# Tuning a minibinder against a Micromonas EF-hand protein

The target is an EF-hand domain-containing protein from Micromonas.

Target sequence: MGCLISKETPTNAPAGRGPSALDVAQLKSYRDLFNRLDKNKDGKLTARELQEGALRELEFEATAKECKVLVDEVTSTGEVEFSEFLTVMCTGVGPAEEVLLRRFNSVRNKLKYHSADLVAVAG

Starting binder: SESLKILRKFFKSGSLEAFLAVKRIMTKLLDKLEEILEKEGGEEEKEKEERMFDTVLEMYQIFKFFYFLRRRRRRRRRR

The predicted pose of the binder on its target:
């Protein structure tokens, strides 16, 4: 299952694809981000969680009002599900970003394989 | 840390050019990671650089979410 093709290129950005076009590394990266933003682990992002994530990571002060307006653009429930999050993220994914994410995932896996033994012992 | 200061400035501008500049910064960080990964030893440096890239990646992806949500709102208003 993927996004409709009409959503892939609404802004002259034809490289964008639906979620079904993403490989494992890209899905993992987006899932990890979603999970870090979803502090209460209910599987949904609220406007508050988005606001707090932006402030924490970007030092970007978005108002609660702006975040609510943006969340309402993707969902009618007031909370963003992972599938809705992916739909937005896929709009701007191009070949260069895909390659970059695959390269990073490869590096991370190699580091985790060696570092996991050290981290498990220390921690 | 210089990369984080540059990214913060770019995110405030919100432009497509800033979006592309951040991708170049991420590419350079990844090039460095791949170089040090091939070296023997240096586990602390490798973890530090991996964390730096991961931080920048999160910032980029959160910014991307805001950027495209704002574009979707503009498109709906024009209709």

All structures here are computed, and each effect comes from comparing predicted interfaces rather than from measurement.

## The binder's third helix and its neighbors

The first step is F to N at position 63, where the binder's phenylalanine only grazes target L58. Versus the starting design, our baseline, the variant is predicted to bind far worse. It has no reliable placement on the target. So light a contact hardly explains the loss, though asparagine is a poor helix former and may unsettle the binder itself.

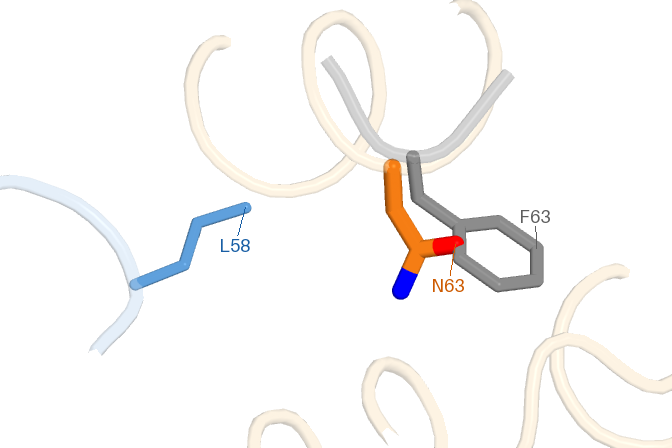
F to N at position 63 beside target L58, with the old side chain gray, the new one orange and target residues blue. Dashes in these pictures mark polar contacts in a single prediction; a bond that most other predictions lack is treated as absent in the text.

Next come L to V at position 57, F to V at 65 and R to Q at 71. Binder L57 rests on target L101 and F104, F65 sits among target L50, F85, V88 and M89, and R71 has no stable partner. Carrying these replacements, the binder is expected to attach far less firmly. The model cannot settle on a complex. Shrinking side chains in both greasy patches probably leaves gaps, but their effects cannot be separated.

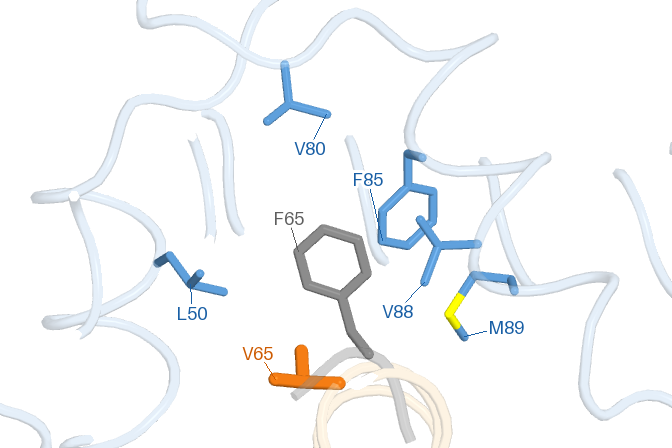
F to V at position 65, laid onto the earlier pose, with target L50, V80, F85, V88 and M89.

The following step is I to L at position 62, which nestles against target L33, A54, E57 and L58. Built into the baseline, this replacement loosens predicted binding. The docking becomes uncertain. Since leucine matches isoleucine in size and hydrophobicity, I infer that this site cares about where the side chain branches.

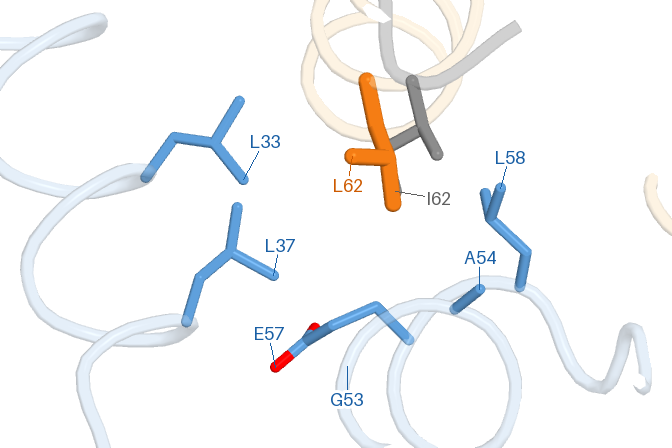
I to L at position 62, with target L33, L37, G53, A54, E57 and L58.

Now we have L to Y at position 57, R to P at 72 and R to Y at 73. Binder L57 lies on target L101 and F104, R72 brushes target E73, V74 and V88, and R73 leans on target V69 and E73. The prediction flags a large affinity loss. There is no trustworthy pose to inspect. Proline is an obvious suspect because it disrupts helices, although either tyrosine could contribute.

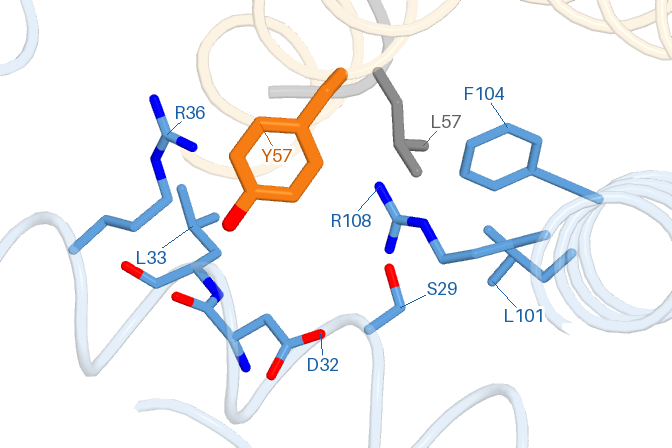
L to Y at position 57, overlaid on the earlier pose, with target S29, D32, L33, R36, L101, F104 and R108.

Another step combines L to R at position 30, L to A at 69 and R to N at 70. Binder L30, on the second helix, meets target L100, R103 and F104, while L69 touches target L70, V74 and V88. Binder R70 lies against target F60 and L70 and forms a salt bridge with E66. Together the replacements strongly disfavor modelled binding. No convincing complex emerges. A positive charge beside target R103 could be costly, as could giving up the salt bridge.

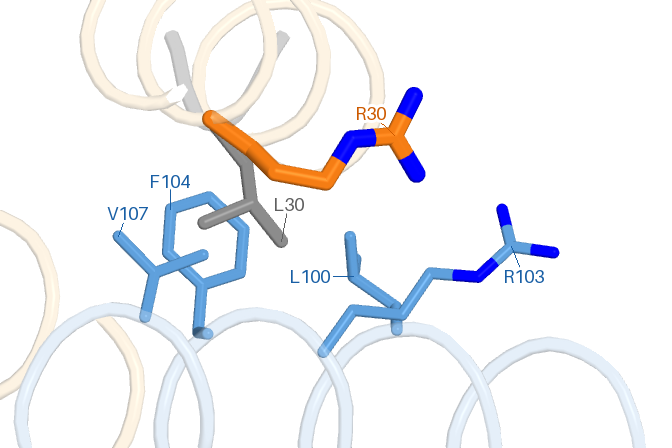
L to R at position 30, with target L100, R103, F104 and V107.

Then come I to V at position 62, F to W at 66 and R to K at 75. Binder I62 contacts target L33, A54, E57 and L58, F66 fills a hollow lined by target L50, A54, F60, C67 and L70, and R75 has no regular contact. Against the baseline, this variant is computed to bind far worse. Its position is again unresolved. Tryptophan may overfill the hollow while valine underfills the neighboring site.

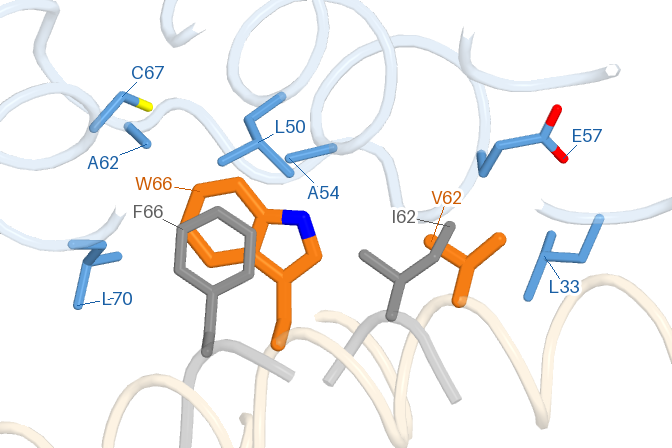
F to W at position 66 and I to V at 62, with target L33, L50, A54, E57, A62, C67 and L70.

The next replacement is L to I at position 69, which touches target L70, V74 and V88. With isoleucine here, the binder is predicted to hold less firmly. The model offers no dependable pose. Branching next to the backbone may suit this helical position poorly. The starting design remains the baseline.

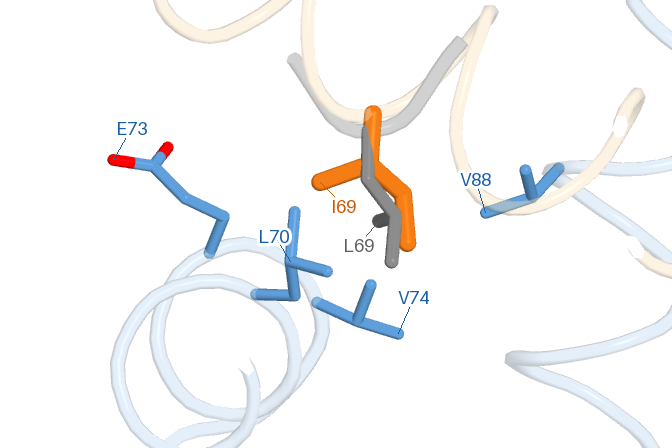
L to I at position 69, with target L70, E73, V74 and V88.

This step makes E to R at position 58, F to V at 68 and R to L at 73. Binder E58 lies on target L33 and pairs with R36, but also sits near the like-charged target E57. Binder F68 covers target T91 and G92, and R73 meets target V69 and E73. Introduced together, the replacements greatly tighten predicted binding, and the variant becomes the baseline.

Binder R58 trades partners, bridging to target E57 while now facing a like charge in R36. Binder V68 rests on target V88 and T91, and L73 keeps its predecessor's neighbors. Binder L4 also picks up target L58, and F11 and K12 pick up target F60. The new charge pairing or a better fit at 68 could be responsible, but neither is tested alone.

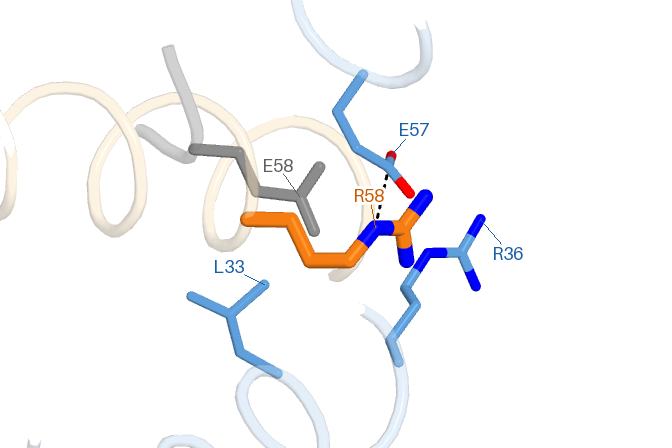
E to R at position 58, with target L33, R36 and E57.

## The binder's periphery and the target's C-terminal helix

Next are S to Y at position 1, L to Q at 20 and R to F at 72. Binder S1 has no steady partner, L20 just reaches target A96, and R72 skims target E73, V88 and T91. The model signals a large drop in affinity. Binder Y1 and Q20 make no lasting contact, F72 only brushes target E73, and binder F19 leaves target A96 and E97. These modest changes do not readily explain so large an effect.

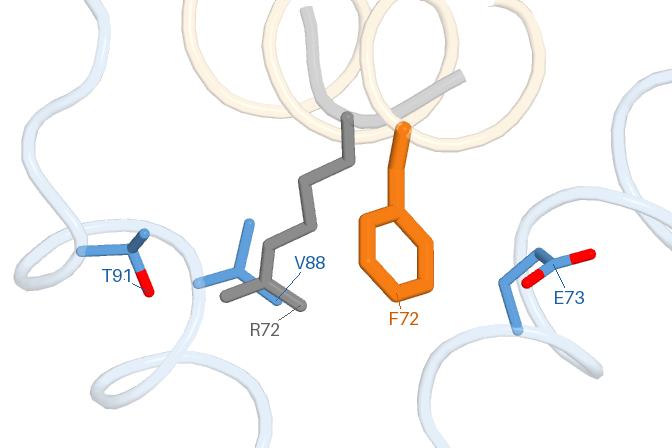
R to F at position 72, with target E73, V88 and T91.

We move to L to K at position 30, E to L at 43 and F to Y at 53. Binder L30 sits on target R103, F104 and V107, E43 has no stable contact, and F53 lies along target F104, V107, R108 and L111. This combination is predicted to weigh heavily against binding. Binder K30 loses target F104 but stays beside R103, and L43 finds no partner. Binder Y53 hydrogen-bonds to the backbone of target F104 but loses V107 and L111. I suspect the lysine, which, like the earlier arginine, puts positive charge on a greasy patch with a basic edge.

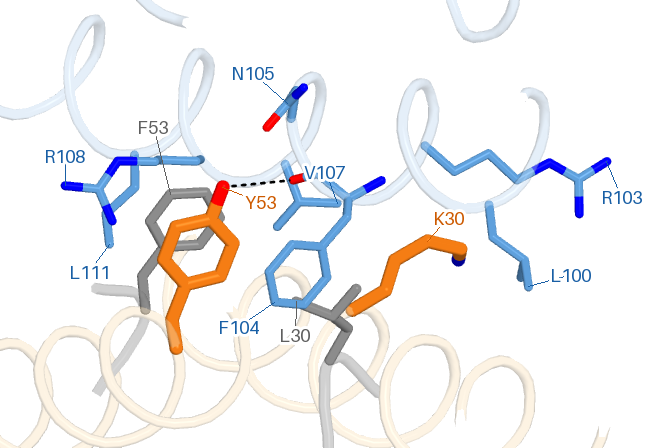
F to Y at position 53 and L to K at 30, with target L100, R103, F104, N105, V107, R108 and L111.

The next step is E to D at position 34, whose glutamate forms salt bridges with target R103 and K110. Compared with the baseline, the variant is predicted to bind about equally well, and it is not kept. Aspartate retains both bridges, so the exact reach of the acid seems to matter little.

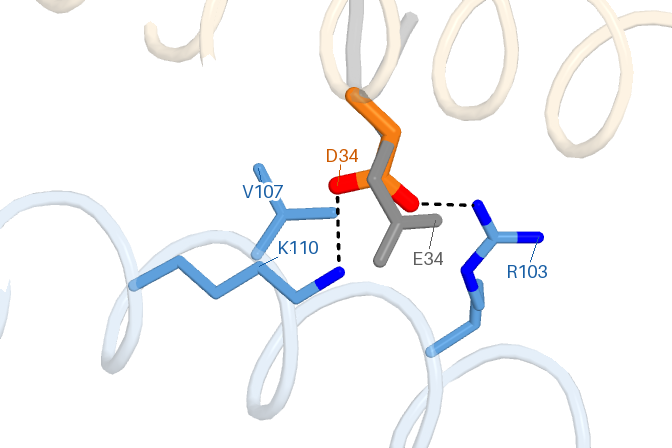
E to D at position 34, with target R103, V107 and K110.

Then we have L to A at position 16, F to Y at 53 and L back to R at 73. Binder L16 has no consistent target contact, F53 spans target F104, V107, R108 and L111, and L73 touches target V69 and E73. Carrying these, the binder should attach with about equal firmness in the model, so the baseline stands. Binder A16 stays clear of the target, and R73 keeps the same neighbors. Binder Y53 adds its hydrogen bond to the target F104 backbone, this time preserving the ring's packing. Unless effects cancel, tyrosine is tolerated at 53 and leucine at 73 contributes little.

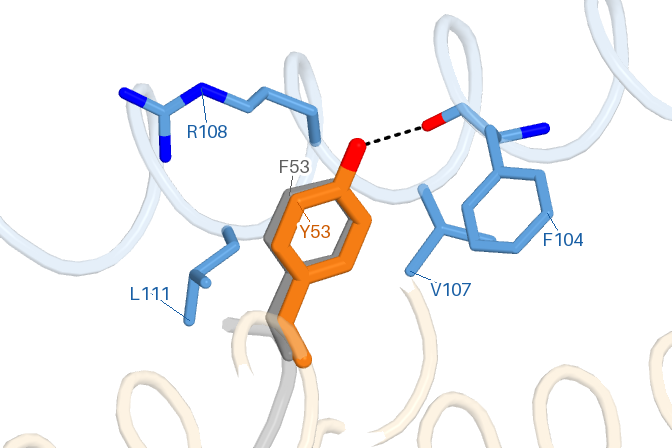
F to Y at position 53, with target F104, V107, R108 and L111.

## Around target A96 and L70

Here the replacement is K to L at position 23, where the lysine lies across target A96, V99 and L100. Placed in the baseline, it tightens computed binding and is carried forward. Binder L23 settles on target A96 and E97, and binder Y60 gains packing against E97. Leucine plausibly suits this largely nonpolar surface better than a charged side chain.

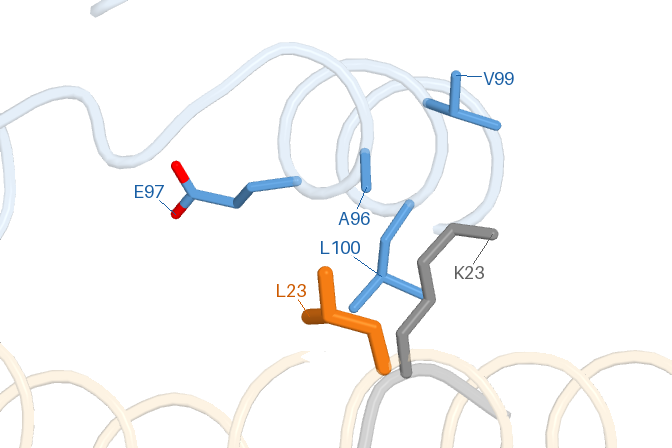
K to L at position 23, with target A96, E97, V99 and L100.

L to A at position 69 now appears alone, trimming the side chain that meets target L70, V74 and V88. The prediction points to essentially unchanged affinity, and leucine stays. Alanine touches only target L70, but binder R70 gains packing there too, and R72 gains a salt bridge and a hydrogen bond to target E73. These may compensate. Alanine also favors helices, which might explain why it fares better than isoleucine did, though the baselines differ.

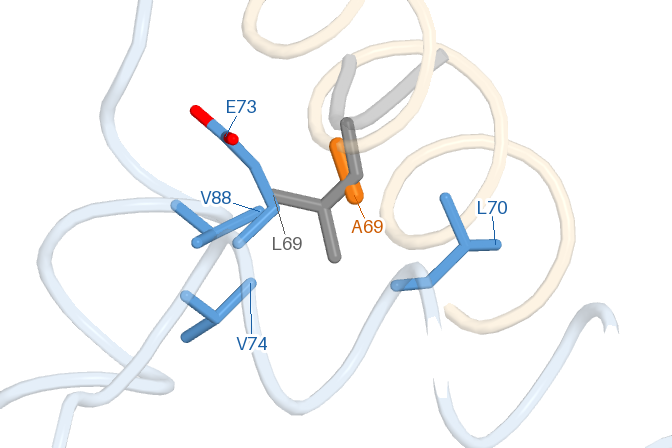
L to A at position 69, with target L70, E73, V74 and V88.

## The target's helix from F104 to L118

This step brings G to P at position 41, K to F at 46 and F to Y at 53. Binder G41 is a loop residue with no steady contact, K46 touches target H114 and S115, and F53 lies on target F104, V107, R108 and L111. The set favors predicted binding and becomes the baseline.

The backbone of binder P41 hydrogen-bonds to target H114, F46 extends the packing to target L111 and L118, and Y53 again bonds to the target F104 backbone. Tyrosine brought no gain in earlier combinations, so a stiffer loop or the added hydrophobic cover seems the likelier cause, although neither is isolated.

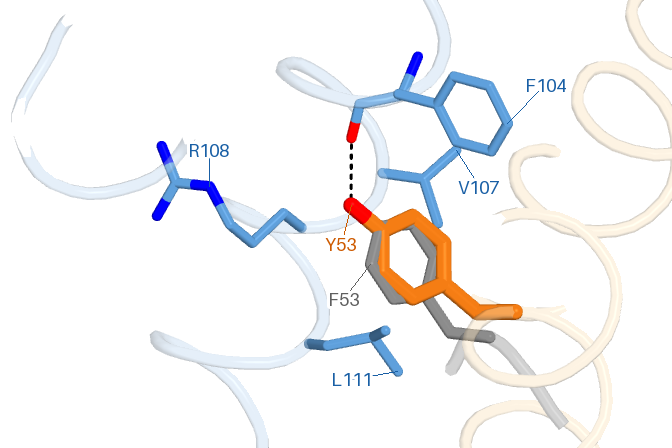
F to Y at position 53, with target F104, V107, R108 and L111.

Next is L to V at position 37, where the binder's leucine rests on target L111. Relative to the baseline, the variant is predicted to bind worse, and it is set aside. Valine actually touches more, meeting target K110, L111 and H114 and making a backbone hydrogen bond to H114. However, binder P41 loses its own bond to H114, E34 loses target S106, and L23 loses target L100. The shorter, branched side chain may shift how the second helix sits.

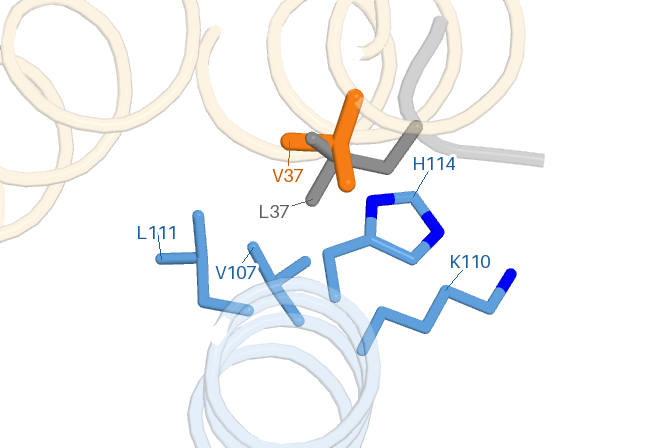
L to V at position 37, with target V107, K110, L111 and H114.

## What this target wants

The best design carries L23, P41, F46, Y53, R58, V68 and L73. It has a confidently modelled interface and is predicted to bind far better than the start.

Final binder: SESLKILRKFFKSGSLEAFLAVLRIMTKLLDKLEEILEKEPGEEEFEKEERMYDTVLRMYQIFKFFYVLRRRLRRRRRR

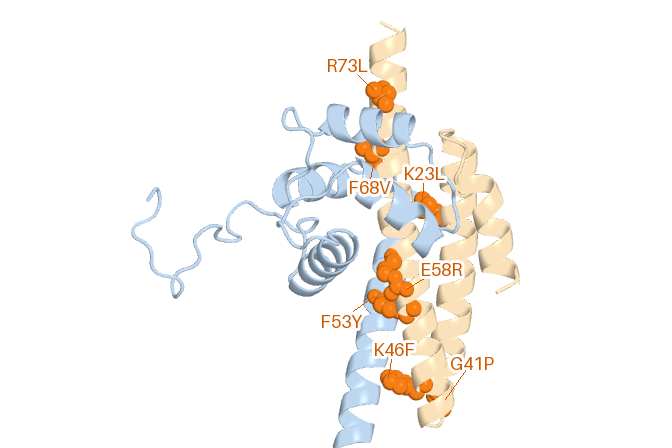
The final complex, with the target pale blue, the binder pale orange and side chains that differ from the start as orange spheres.

The predictions favor a closely fitted hydrophobic face on the binder's third helix: isoleucine at 62 against target L33 and L58, and phenylalanines at 65 and 66 in the hollows around target L50. Along the target's C-terminal helix, they favor leucines at binder positions 23, 30, 37 and 57, with aromatic rings at 46 and 53. Proline at 41, arginine at 58 and valine at 68 belong to improved combinations. The evidence for all but 23, 37 and 62 comes from grouped replacements.

Around this core, the modelled binder complements the target's charges, with acids at 31, 34 and 38 facing target R103 and K110, and basic residues at 8, 58, 64, 70 and 76 facing target glutamates. Either acid serves at 34, and either leucine or alanine at 69.

The predictions argue against asparagine at 63 and, less directly, against positive charge at 30 or proline within the third helix. Even conservative replacements deserve caution, since leucine at 62, isoleucine at 69 and valine at 37 each weaken predicted binding.